# A nanobody against an ATP-cone domain protein

A phenylalanine near the end of a helix marks this site on an ATP-cone domain-containing protein from Candidatus Saccharibacteria. A second phenylalanine and several charged and polar residues lie around it. All structures and binding effects here are computed estimates, untested by experiment.

Target: MRKKNSENLPVTDKLIKKILKTECKIENIPELDAQTVEFIVKKVVAWAEKKTIVTQSEFDKKLANEVKKFNTDLGFMIEQRNKLV

Starting nanobody: QVQLVESGGGLVQAGGSLRLSCAASGRTFSTKAMGWFRQAPGKEREFVAAIFLEVGLTYYADSVKGRFTISRDNAKNTVYLQMNSLKPEDTAVYYCAASVNGYNYRRPEYYDYWGQGTQVTVSS

A model of the two together, with the target as the first chain:
Amino acid sequence: MRKKNSENLPVTDKLIKKILKTECKIENIPELDAQTVEFIVKKVVAWAEKKTIVTQSEFDKKLANEVKKFNTDLGFMIEQRNKLV
Amino acid sequence: QVQLVESGGGLVQAGGSLRLSCAASGRTFSTKAMGWFRQAPGKEREFVAAIFLEVGLTYYADSVKGRFTISRDNAKNTVYLQMNSLKPEDTAVYYCAASVNGYNYRRPEYYDYWGQGTQVTVSS
């Protein structure tokens, strides 16, 4: 049974797709191909489903690592998006 | 500092098959994607297929889906293009290319290294 609390990030395909699209737009980087996005989404969602609690830091690191396999610069940007400011 | 050498081109009858190879050497560890492009006389270089090396995910132009297969030899720095059910419109110089960042794998502008090309001619 999953706990409801403010620290548990609900990892969904919509969240991941929004982040990827937003980061490409902010950084003026070409969007990832739809097949690439689907692959990343499946990997990250499957990873999250195995965990009881997913923190923002864990999610950002996992997403960044998967994206780096396709686009190094975008992956680094995702990894850093919540660390400065 | 990546060198690419294509091989396997030639003359083949329509409906036949051909396998292209692209051997990569040098600082290949920085490469995220490798691809095949082709250029027929009087036309612009067009995307054929790409593979992202770490994950093995493959992409194809619509005109070749189901007929061409891009693959990689895990033990070698070599990428292949298996071309089946060849048509005269597949006649072109085929180029292997490598991209460091993998931004837009369908556009030649985003590939950093190129081979010299290998001619494929499909006769009717």
């Amino acid at each position: 049974m999953r706990k409801k609390n403010s620290e548990n990030l609900p990892v969904t395909d919509k969240l991941i797709k929004k982040i990827l699209k937003t980061e490409c737009k902010i950084e003026n980087i070409p969007e990832l191909d739809a097949q690439t996005v689907e692959f990343i989404v499946k990997k990250v969602v499957a990873w999250a489903e195995k965990k009881t609690i997913v923190t923002q830091s864990e999610f950002d690191k996992k997403l960044a690592n998967e994206v780096k396999k396709f686009n190094t610069d975008l992956g680094f940007m995702i990894e850093q998006r919540n660390k400065l400011v | 500092q990546v060198q690419l050498v294509e091989s396997g081109g030639g003359l083949v009858q329509a409906g036949g098959s051909l396998r292209l190879s692209c051997a990569a050497s040098g600082r290949t560890f920085s490469t995220k994607a490798m691809g095949w492009f082709r250029q027929a006389p009087g036309k612009e270089r067009e995307f054929v297929a790409a593979i992202f090396l770490e994950v093995g995910l493959t992409y194809y132009a619509d005109s070749v889906k189901g007929r061409f297969t891009i693959s990689r030899d895990n033990a070698k720095n070599t990428v292949y293009l298996q071309m089946n059910s060849l048509k005269p419109e597949d006649t072109a110089v085929y180029y292997c290319a490598a991209s460091v960042n993998g931004y837009n794998y369908r556009r030649p502008e985003y590939y950093d290294y190129w081979g010299q090309g290998t001619q494929v001619t499909v006769s009717s």

Numbering runs sequentially along each chain. Initially, the binder's CDR2 loop covers the target's F70, F39 and K69, while CDR3 reaches the target's I29 and D33. Each step alters the binder, starting from the running best.

## CDR2 and the aromatic patch

Does V to D at position 55 help or harm predicted binding? It harms it. The binder's V55 rests against the target's F39, K69 and F70, whereas the variant has no reliable placement. Burying a carboxylate beside aromatic rings is probably costly.

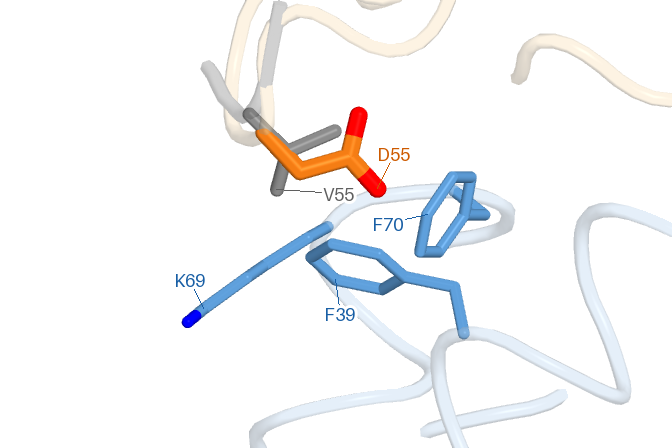
V to D at position 55, overlaid on the earlier pose near target F39, K69 and F70, with the old side chain gray, the new one orange and target residues blue. Only one of the repeated predictions is pictured each time, with dashes for its possible hydrogen bonds; the text counts only contacts that most of the models share.

Does F to K at position 52 give a stronger predicted binder or a weaker one? A weaker one. The binder's F52 lies against the target's F70, and with lysine the pose becomes uncertain. A flexible, charged chain seems a poor substitute for ring-to-ring contact.

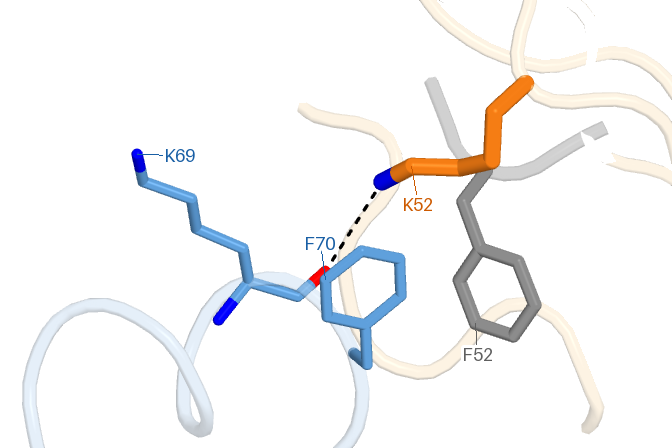
F to K at position 52, with target K69 and F70.

Is the variant with V to W at position 55 expected to bind less well than the running best? Yes, less well, and its placement is uncertain. Tryptophan is hydrophobic, but probably too bulky for valine's space among the target's F39, K69 and F70.

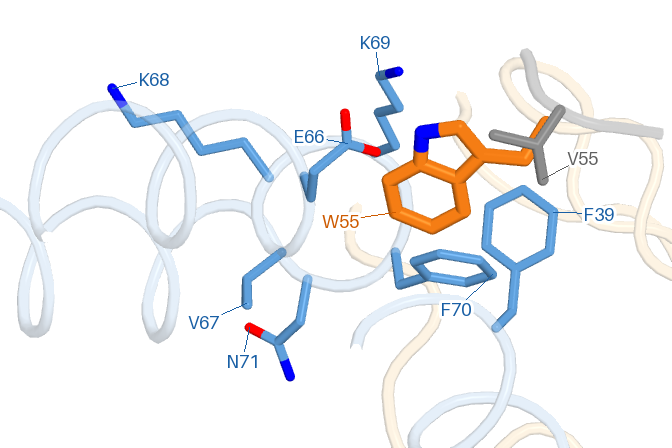
V to W at position 55, overlaid on the earlier pose near target F39, K69 and F70.

Will predicted binding be looser after F to D at position 52 and Y to F at position 59? Yes, looser, with no dependable pose. One change removes the ring touching the target's F70. The other removes the hydroxyl from Y59, which hydrogen-bonds to the target's T36 and contacts D33 and Q35. Either could be responsible, so the starting design remains the running best.

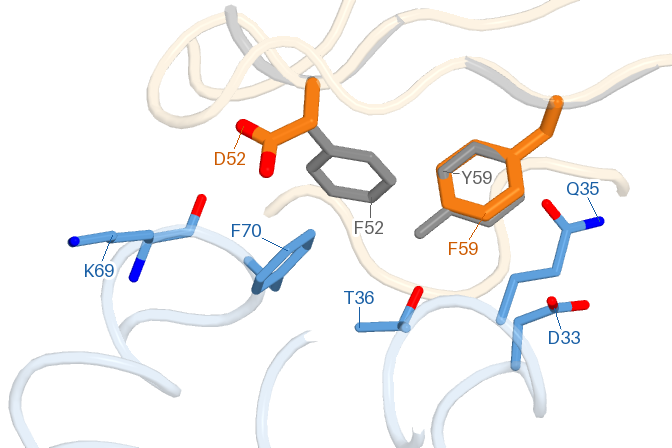
F to D at position 52 and Y to F at position 59, overlaid on the earlier pose near target D33, Q35, T36 and F70.

## CDR3 and the neighboring CDR2 contact

True or false: Y to R at position 103 weakens predicted binding. False; it strengthens it. In CDR3, tyrosine touches the target's I29, whereas arginine contacts N71 and forms a salt bridge with D73. That charge pairing plausibly helps, even though the binder's Y59 loses contact with the target's D33. R103 is carried forward.

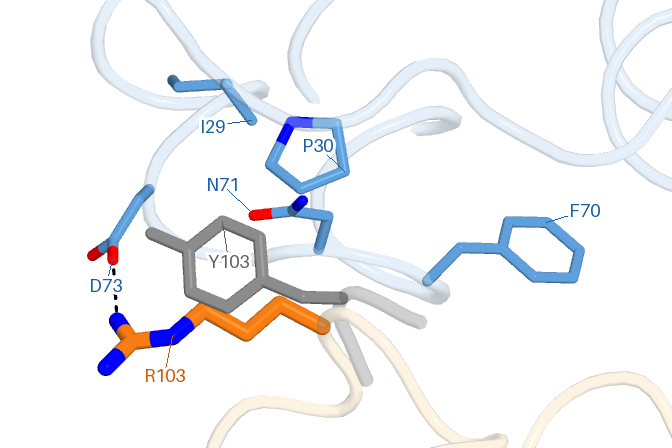
Y to R at position 103, with target I29, N71 and D73.

Is V to I at position 55 predicted to be harmful or helpful? Very harmful, apparently. Isoleucine adds just one carbon, yet the binder no longer settles convincingly. The fit against the target's F39, K69 and F70 appears to leave little spare room.

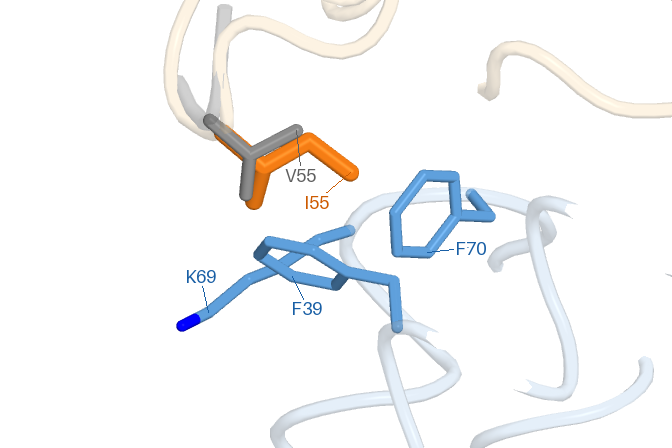
V to I at position 55, overlaid on the earlier pose near target F39, K69 and F70.

Does V to L at position 55 help or harm modeled binding? It harms it greatly, again leaving the pose in doubt. Leucine branches farther from the backbone and is longer than valine, suggesting that shape matters here as well as hydrophobicity.

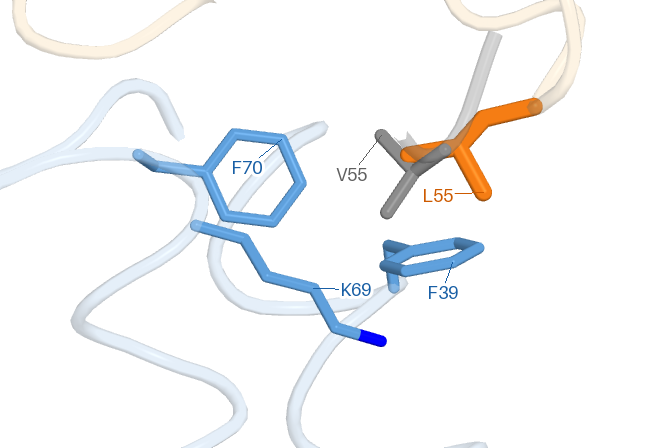
V to L at position 55, with target F39, K69 and F70.

Do N to H at position 101 and N to L at position 104 make a stronger predicted binder or a weaker one? A weaker one. In CDR3, N101 hydrogen-bonds to the target's T72 backbone and D73, while N104 only grazes P30. Disturbing those bonds may matter, but the variant's placement is unreliable and neither change can be singled out.

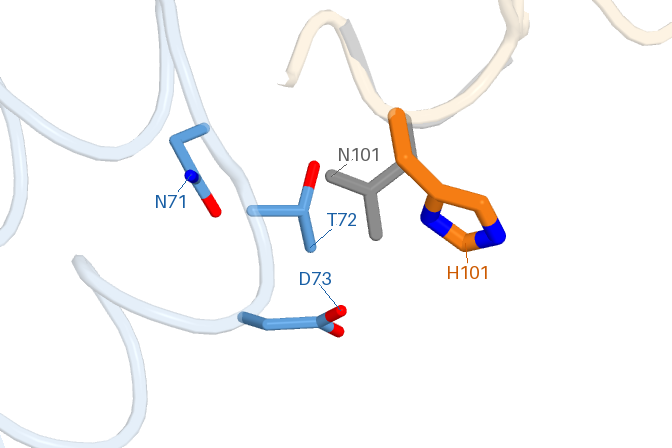
N to H at position 101, with target N71, T72 and D73.

## The polar rim and the surrounding loops

Is the variant with Y to H at position 105 predicted to bind less well? No, it binds better in the model. This CDR3 residue gives up its hydrogen bond to the target's D33 but stays against it. The binder's Y59 regains D33, and R103 gains a backbone hydrogen bond with the target's F70, while N101 loses its bond to D73. The smaller ring may let the loop settle better. H105 joins the running best.

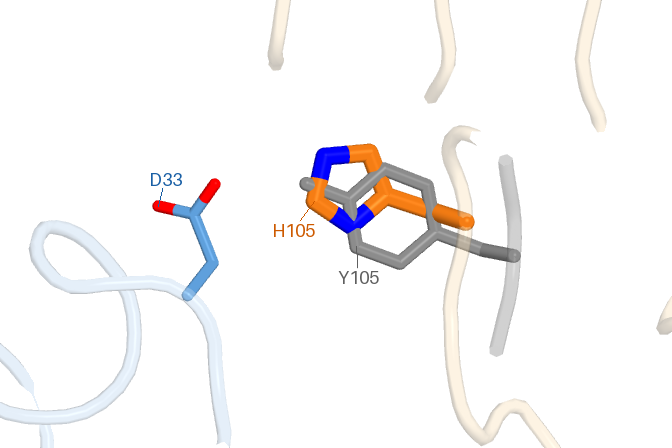
Y to H at position 105, with target D33.

Is the target expected to be bound less tightly after N to Y at position 101? No, about equally tightly. Tyrosine keeps the backbone hydrogen bond with the target's T72 and trades a side-chain bond for packing there, while the binder's R103 regains contact with N71. The exchange seems roughly even, and N101 stays.

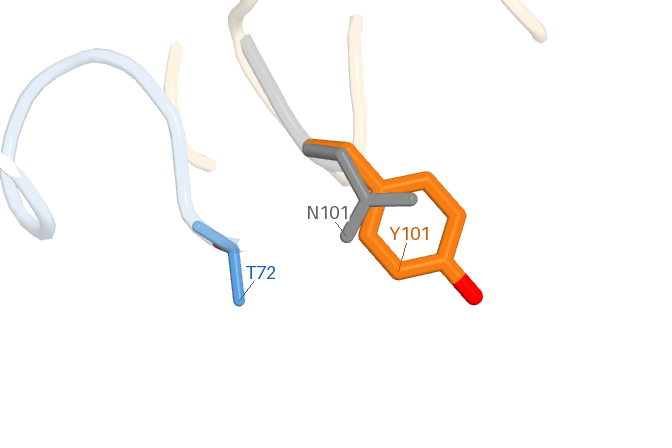
N to Y at position 101, with target T72.

True or false: V to M at position 55 loosens predicted binding. True, and by a wide margin. Methionine touches the same target residues, F39, K69 and F70, though the binder's L57 loses contact with Q35. The longer chain may displace CDR2, but the contacts alone hardly explain so large a loss.

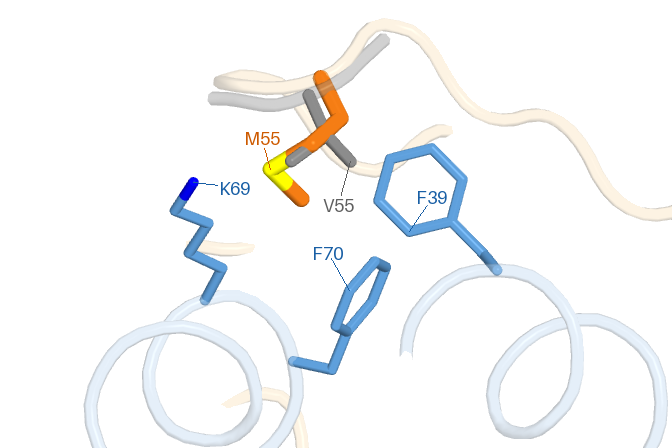
V to M at position 55, with target F39, K69 and F70.

Is T to I at position 31 harmful or helpful in the model? Neither, apparently. This CDR1 position has no lasting contact with the target as either residue, so the added hydrophobic surface probably finds no partner. T31 stays.

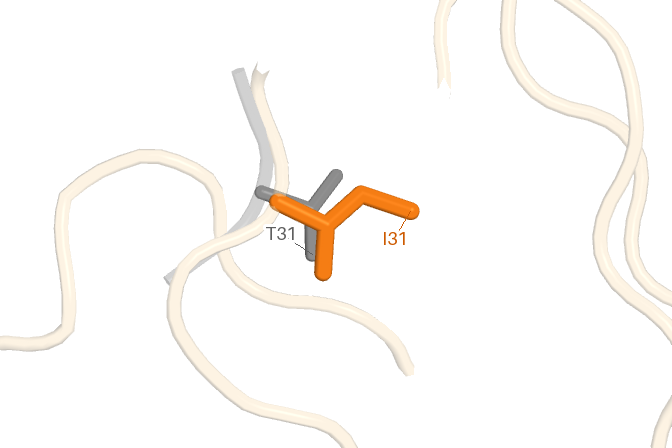
T to I at position 31, with no target residue close enough to draw.

Do L to G at position 57 and Y to S at position 110 help or harm predicted binding? They harm it severely, and no trustworthy pose emerges. The binder's L57 covers the target's Q35, F39 and F70, while Y110 in CDR3 rests on P30. Both changes strip away packing surface, and their shares of the loss are unknown.

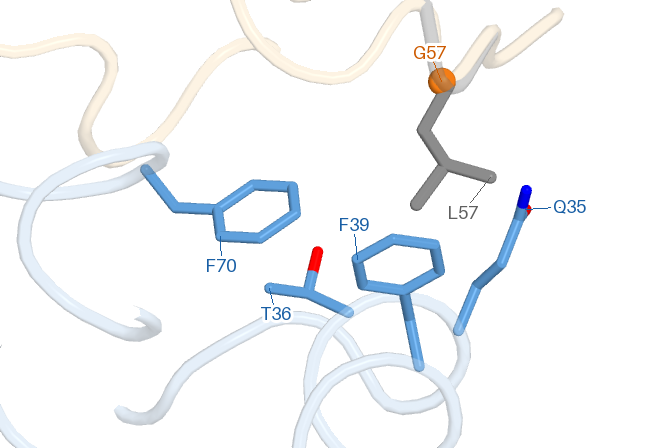
L to G at position 57, overlaid on the earlier pose near target Q35, T36, F39 and F70.

## The ring and backbone of the target's F70

Do R to G at position 103 and N to D at position 104 give a stronger predicted binder or a weaker one? A much stronger one. Glycine forfeits the salt bridge to the target's D73 but keeps the backbone hydrogen bond with F70. D104, like asparagine, only brushes the target's P30, and the binder's K32 gains contact with K68. Glycine may allow a closer approach, but neither change is tested alone. Both are carried forward.

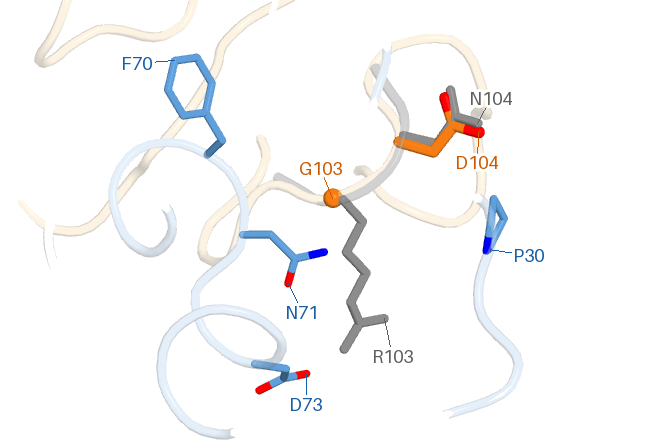
R to G at position 103 and N to D at position 104, with target P30, F70, N71 and D73.

Is the variant with F to Y at position 52 and Y to H at position 59 predicted to bind less well? Yes, far less well. Y52 still meets the target's F70, and H59 hydrogen-bonds to D33, Q35 and T36. Elsewhere, the binder's K32 shifts from K68 to T72, L57 moves from Q35 to T36, and N101 gains N71 but loses its backbone bond with T72. This rearrangement may outweigh the new hydrogen bonds, though neither change can be blamed alone.

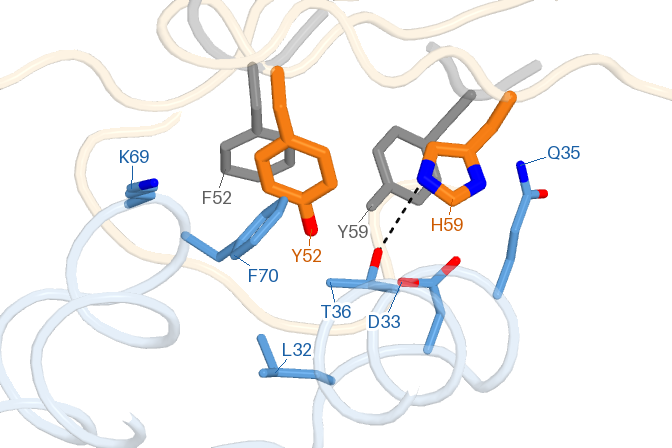
F to Y at position 52 and Y to H at position 59, with target D33, Q35, T36 and F70.

Will modeled binding be looser after G to A at position 103? Yes, looser. Alanine only skims the target's F70 and N71, and the backbone hydrogen bond with F70 disappears. The binder's K32 also loses K68, and N101 loses its packing against T72. A methyl group seems to disturb this arrangement without offering the salt bridge that arginine can make. G103 stays.

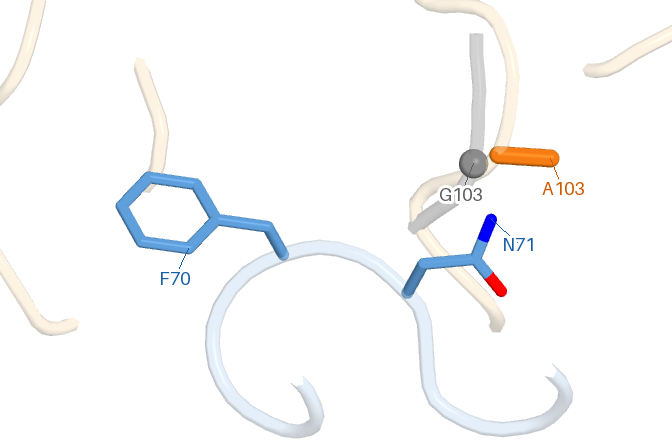
G to A at position 103, with target F70 and N71.

## What the predictions favor

The best design overall carries G103, D104 and H105. It is predicted to bind far better than the start, with a confidently modeled interface.

Final nanobody: QVQLVESGGGLVQAGGSLRLSCAASGRTFSTKAMGWFRQAPGKEREFVAAIFLEVGLTYYADSVKGRFTISRDNAKNTVYLQMNSLKPEDTAVYYCAASVNGGDHRRPEYYDYWGQGTQVTVSS

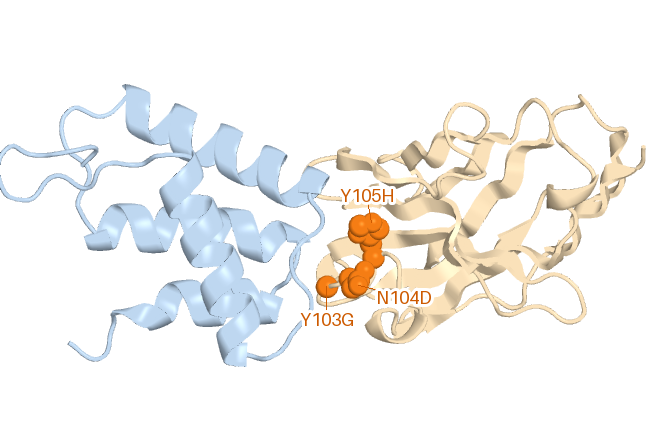
The final complex, with the target pale blue, the binder pale orange and side chains that differ from the start shown as orange spheres.

The predictions favor a closely fitted hydrophobic CDR2 over the target's F39 and F70. The clearest preference is for valine at binder position 55, where the charged replacement and every larger one fare worse. F52 and L57 complete that patch, and Y59 reaches the target's D33, Q35 and T36, although the evidence for L57 and Y59 comes only from paired changes.

In CDR3, the models favor backbone hydrogen bonds from binder positions 101 and 103 to the target's T72 and F70. Position 101 accepts asparagine or tyrosine, position 103 does best as glycine alongside D104, and histidine suits position 105 beside the target's D33 better than tyrosine does.

The predictions argue against adding charge to the aromatic patch, enlarging position 55 or placing alanine at position 103. They also caution against keeping a change merely because it adds hydrogen bonds.